Minibinder mutations against a spore coat protein U domain-containing protein

The target is a spore coat protein U domain-containing protein from an Alphaproteobacteria bacterium.

Target sequence: MRKYFLLSAVALLVANNAFATTDYAEVTAKATIQIANKIECTGDLDFGTIVMKANNDASTVSIDISEYHSTGDVLSVVDINSPDCIFGDDGVNYVNIEESDLPTSVTLTGEQSGKTVSVTDFEVYDGTGLNATLNIPANVTADTYVGTFTLAVAYE

Starting binder: SFEELKKKKNAYVRIILYVRRKGGIVNLKHITTIESEDGEVRTFVKEKRFRANSEEELRKILEEIANGIKKYLEKKGLKFEIEVIIFDEQ

Predicted starting complex, target first:
Amino acid sequence: MRKYFLLSAVALLVANNAFATTDYAEVTAKATIQIANKIECTGDLDFGTIVMKANNDASTVSIDISEYHSTGDVLSVVDINSPDCIFGDDGVNYVNIEESDLPTSVTLTGEQSGKTVSVTDFEVYDGTGLNATLNIPANVTADTYVGTFTLAVAYE
Amino acid sequence: SFEELKKKKNAYVRIILYVRRKGGIVNLKHITTIESEDGEVRTFVKEKRFRANSEEELRKILEEIANGIKKYLEKKGLKFEIEVIIFDEQ
């Protein structure tokens, strides 16, 4: 039984179904939060799946609590996650996240292309909720952009 | 949008922290209402759950949350008020 030929046929079908149009670039962007202490988050900082005009100008997608807003050539955004990060040790030593606990910038790297985009303008809304801005360069390469950052909050 | 509403002249933010507790478990409903001078309104609800084993611990946590909200709204130049309402289910 030659299992290798079945895999080749599946690859051809996927390539045909993955035919990209010249009108759009799809970008998925996520920053994984690495937890240095007992903080727990409601998921990662996730800018979701973003559809860009072809040959886009420099653009942004900003997470603002439970909404987003954008600039430039962003056509749509779906599946955004704005995390809330609080102590999972039952709140006994609750402390706010301060803006000084947040990175100035996080680099996201395209899993296929190796190209980069950046996340900046980190904010905290209510001591727990994270806002940030994804910076999408002109003529962005369609890819899944991922990165990590460490969240550590001073705790007695 | 929430961002567009925050930019409107004389926008006002009303925060209500509804606190329900049963024993040491606290369920907080954080309600944000922003209203522009022309009457456009947007309302947000966030929910949090944490433990507080004393009145002093609860007060400290609520002050921290309120201070975080205050810092954010002051940074945005928004006028606001914060009201805390506590229901004890025990």

All structures and binding effects here are computed, and none has been checked by experiment.

1. The first candidate puts histidine in place of Arg51 and aspartate in place of Tyr72. Predicted verdict: a large loss against the starting binder, which is the template until bettered. Binder Arg51 rests against target Asp90, while binder Tyr72 touches target Tyr125 and hydrogen-bonds to target Asp64. The candidate has no reliable placement. Added negative charge may suit this acidic surface poorly, but the mutations are not separated.

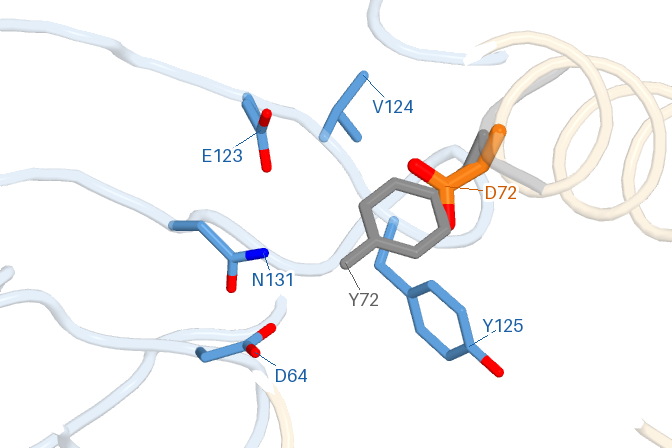
Aspartate (new, orange) in place of Tyr72 (old, gray), overlaid on the template pose with target Asp64, Glu123 and Tyr125 (blue). Each close-up shows one of several predicted models, with close polar atoms joined by dashes; some don't hold up in repeat predictions, and the text doesn't count them.

2. With proline in place of Phe2, the complex is predicted to be less stable. In the binder's first helix, Phe2 lies against target Asp64 and Ile65, and its backbone hydrogen-bonds to target Glu67. Proline removes the aromatic ring and constrains the backbone, perhaps explaining why no dependable binding mode emerges.

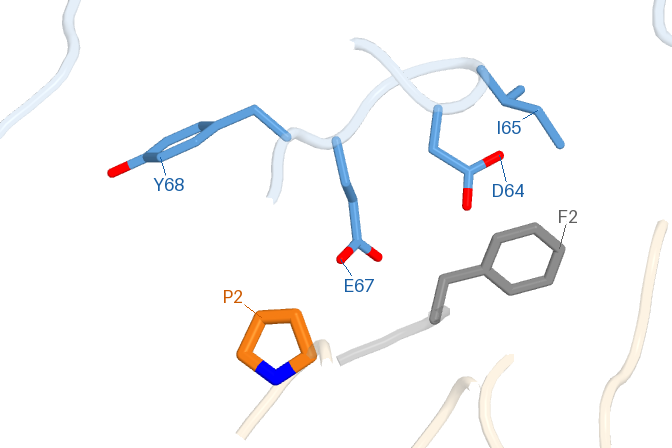
Proline in place of Phe2, overlaid on the template pose with target Asp64, Ile65 and Glu67.

3. The candidate with isoleucine in place of Lys46 is expected to bind far less strongly than the template. This third-strand lysine forms a salt bridge with target Asp84 and touches target Ile65 and Tyr125. Isoleucine's contacts are uncertain, but it cannot replace the charge.

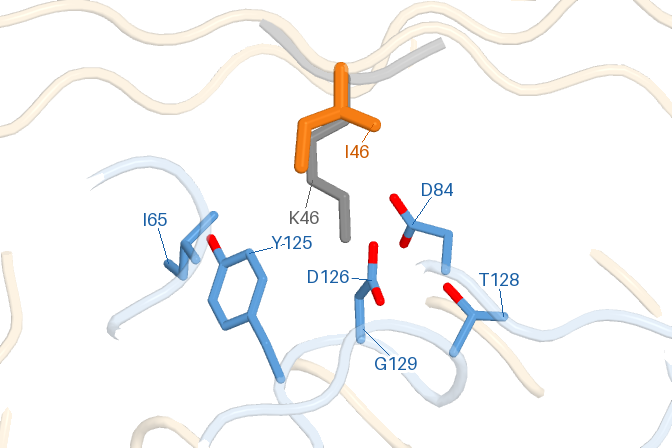
Isoleucine in place of Lys46, overlaid on the template pose with target Ile65, Asp84 and Tyr125.

4. Asparagine goes in place of Arg42. Predicted verdict: a loss. On the same binder strand, Arg42 pairs with target Glu67. The candidate cannot be placed with confidence, and a short, neutral amide is probably a poor substitute for that salt bridge.

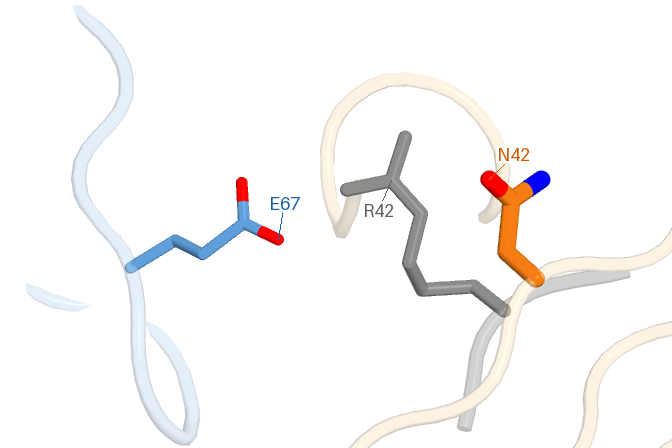
Asparagine in place of Arg42, with target Glu67.

5. With arginine in place of Tyr72 and methionine in place of Lys75, the modeled complex is far less stable. The binder's second helix gives up both the ring against target Tyr125 and the lysine bridging target Glu99 and Glu123. Either could matter, and the new arrangement is unresolved.

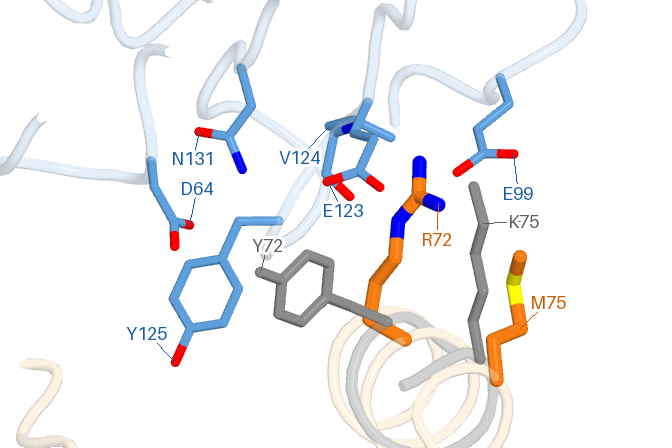
Arginine in place of Tyr72 and methionine in place of Lys75, overlaid on the template pose with target Glu99, Glu123 and Tyr125.

6. The candidate with alanine in place of Tyr72 is predicted to bind far less strongly than the template. A methyl group can reproduce neither the ring's contact with target Tyr125 nor the hydrogen bond to target Asp64. No trustworthy pose results, and losing this tyrosine could by itself account for candidates 1 and 5.

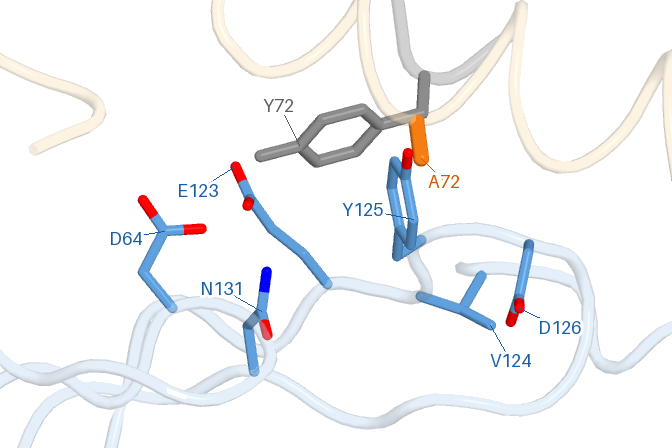
Alanine in place of Tyr72, overlaid on the template pose with target Asp64 and Tyr125.

7. Tyrosine goes in place of Phe44. Predicted verdict: a large loss. From the binder's third strand, Phe44 sits against target Ile65 and Ser66. The added hydroxyl may crowd this spot or be costly to bury, though the candidate's placement is too uncertain to tell.

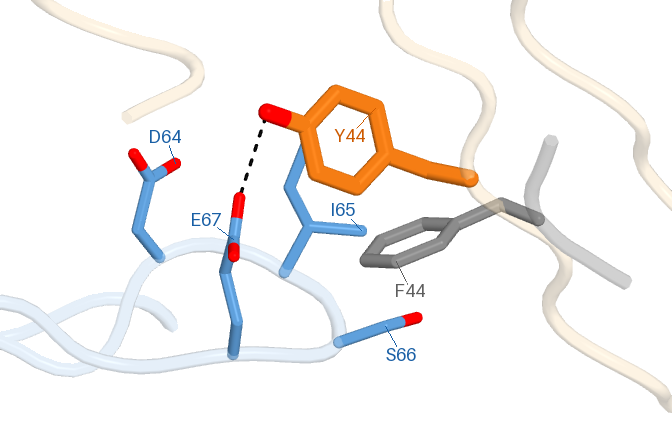
Tyrosine in place of Phe44, with target Ile65 and Ser66.

8. With tryptophan in place of Thr32, the complex is predicted to be far more stable. The second-strand threonine has no consistent target contact, whereas the indole reaches target Ile65. Covering this hydrophobic side chain apparently outweighs losses elsewhere, including hydrogen bonds from binder Phe2 and Tyr72. This candidate becomes the template.

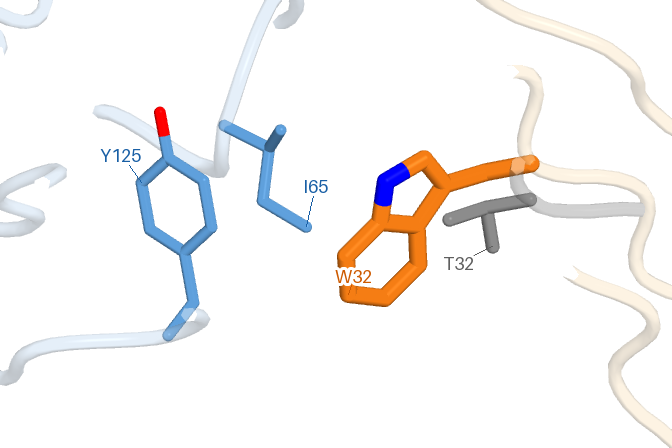
Tryptophan in place of Thr32, with target Ile65 and Tyr125.

9. The candidate with methionine in place of Glu3 and serine in place of Gly68 is expected to bind more strongly than the template. Methionine keeps the contact with target His69, adds one with target Asp64 and removes a negative charge near it. In the second helix, where glycine only grazes the target, serine meets target Asp126 and hydrogen-bonds to the backbone of target Gly127. Either may help, and both are carried forward.

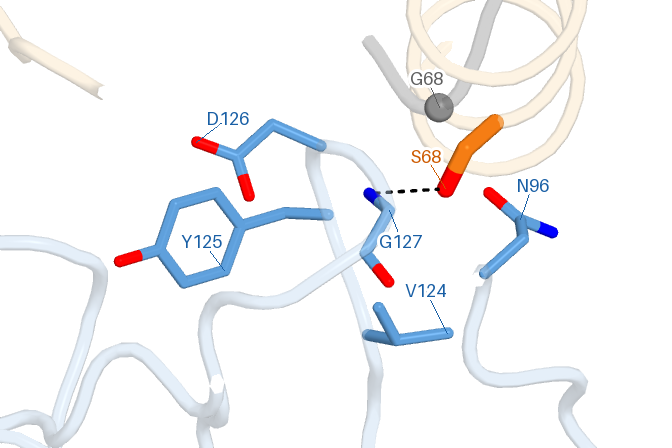
Serine in place of Gly68, with target Asp126 and Gly127.

10. Tyrosine goes in place of binder Ile65. Predicted verdict: a loss. The second-helix isoleucine leans on target Tyr94, while tyrosine instead contacts target Val95, Asn96 and Gly127. Its bulk may disturb the wider fit, since binder His30, Lys46 and Glu64 all give up contacts.

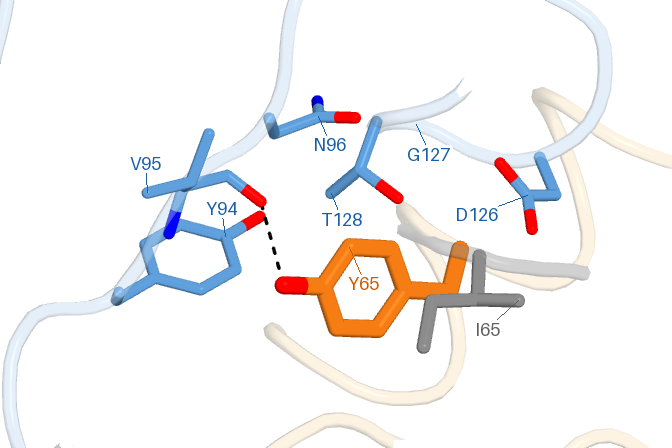
Tyrosine in place of binder Ile65, with target Tyr94, Val95, Asn96 and Gly127.

11. With threonine in place of Lys7 and glutamate in place of Tyr72, the modeled complex is far less stable. In the template, Lys7 hydrogen-bonds to target His69, and Tyr72 lies against target Glu123 and Tyr125. The new contacts are unknown, but exchanging the ring for an acid beside another acid is a plausible cause.

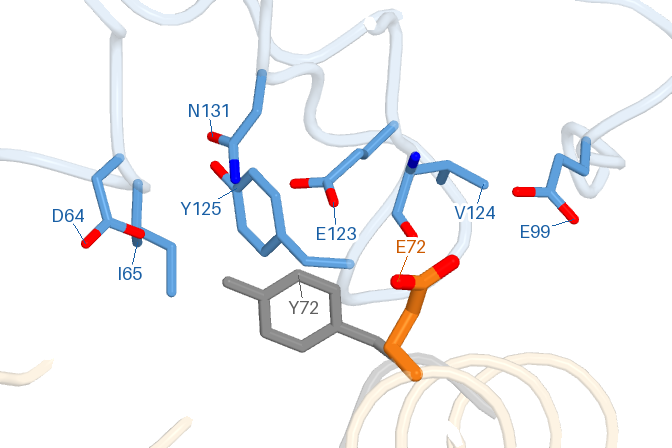
Glutamate in place of Tyr72, overlaid on the template pose with target Glu123 and Tyr125.

12. The candidate with alanine in place of Ile82 is predicted to bind about as strongly as the template. Neither side chain on the binder's fourth strand makes lasting contact with the target. Binder Ile25 now touches target Val92 without evident benefit, and the template stays unchanged.

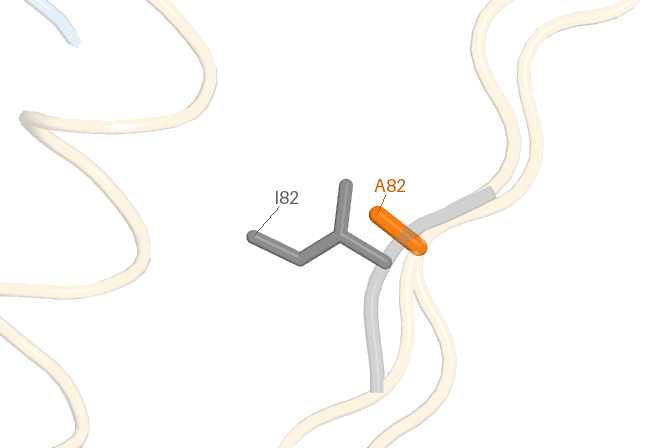
Alanine in place of Ile82, with no target residue near enough to draw.

13. Asparagine goes in place of Lys7. Predicted verdict: roughly neutral. The first helix loses its hydrogen bond to target His69, which therefore seems dispensable. This points further toward binder Tyr72 as the source of the loss in candidate 11. The template keeps its lysine.

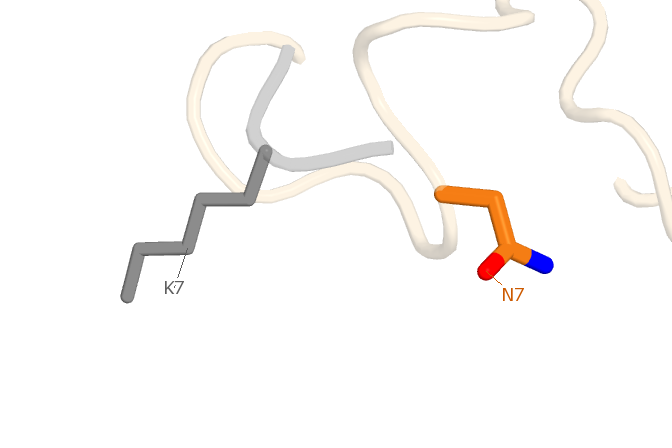
Asparagine in place of Lys7, with the old binder overlaid on the new pose and no target residue near enough to draw.

14. With valine in place of Ile25 and asparagine in place of Ser68, the complex is predicted to be far less stable. Binder position 25 has no steady target contact in either form. Asparagine trades serine's hydrogen bond to the target Gly127 backbone for one to target Asn96, and binder Lys46 loses hold of target Tyr125. The larger amide may fit poorly, although its effect is not isolated.

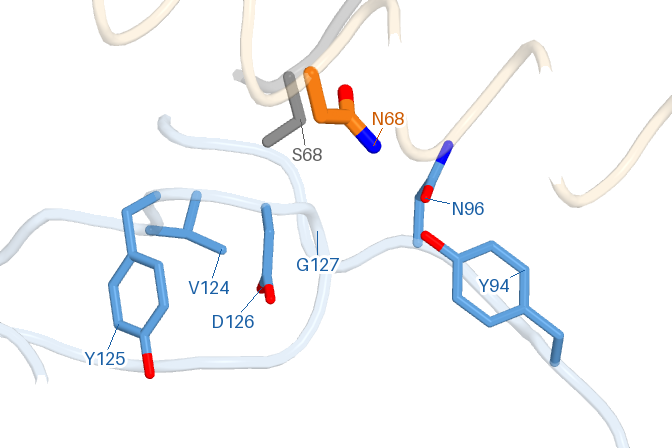
Asparagine in place of Ser68, with target Asn96, Asp126 and Gly127.

15. The candidate with lysine in place of Ile61 is expected to bind far less strongly than the template. This second-helix isoleucine packs against target Tyr94, whereas lysine only hydrogen-bonds to that residue's backbone. Even on an acidic target, this spot seems to prefer nonpolar contact to positive charge.

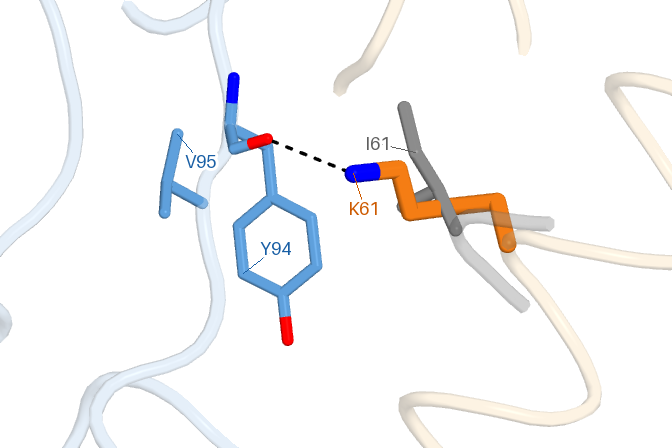
Lysine in place of Ile61, with target Tyr94 and Val95.

16. Asparagine goes in place of His30. Predicted verdict: a gain. This second-strand position keeps its hydrogen bond to target Asp126 but no longer presses against it, and binder Lys46 regains a hydrogen bond to the target Ser82 backbone. A smaller donor may let the surfaces settle together. The mutation joins the template.

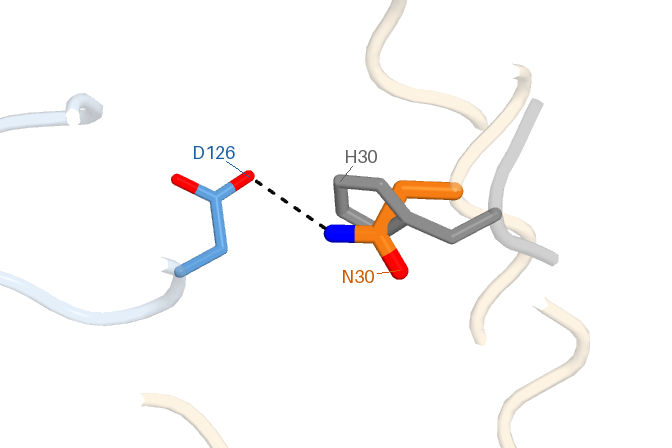
Asparagine in place of His30, with target Asp126.

17. With leucine in place of Lys48 and tyrosine in place of Ile69, the modeled complex is far less stable. Binder Lys48 forms salt bridges with target Asp84 and Asp126 and hydrogen-bonds to target Thr128, while binder Ile69 touches target Asp126. Without a reliable pose or single mutations, lost charge and added bulk both remain possible causes.

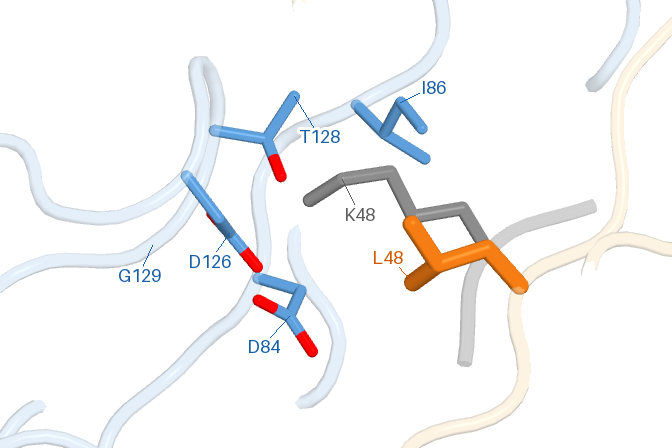
Leucine in place of Lys48, with target Asp84, Asp126 and Thr128.

The best design is candidate 16, with a confidently modeled interface and far better predicted binding than the start. It carries methionine in place of Glu3, asparagine in place of His30, tryptophan in place of Thr32 and serine in place of Gly68.

Final binder: SFMELKKKKNAYVRIILYVRRKGGIVNLKNIWTIESEDGEVRTFVKEKRFRANSEEELRKILEEIANSIKKYLEKKGLKFEIEVIIFDEQ

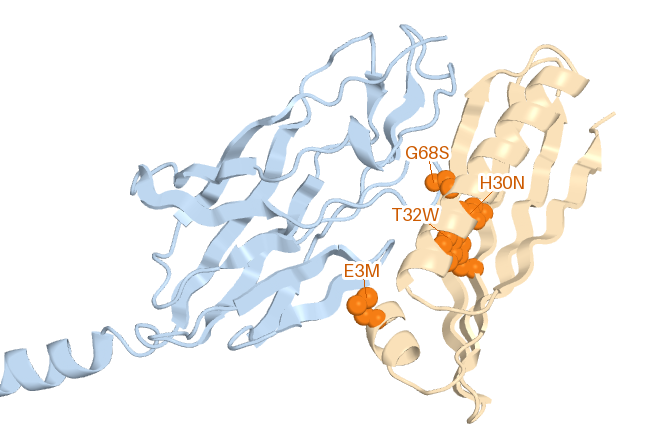
The final complex, with the target pale blue, the binder pale orange and the mutated side chains as orange spheres.

The predictions favor nonpolar cover at three target sites: binder Trp32 and Phe44 on target Ile65, binder Ile61 and Ile65 on target Tyr94, and binder Tyr72 on target Tyr125. Binder Phe2 is also preferred to proline beside target Asp64.

Around these sites, they favor positive side chains facing the target's acids. The evidence is clearest for binder Arg42 and Lys46, while binder Lys48 and Lys75 change only in double mutants. Near target Asp126, compact hydrogen-bonding residues fare best, namely binder Asn30 and, less certainly, Ser68.

The predictions disfavor removing binder Tyr72, neutralizing the salt bridges, putting lysine at binder position 61, or enlarging binder Phe44 or Ile65 to tyrosine.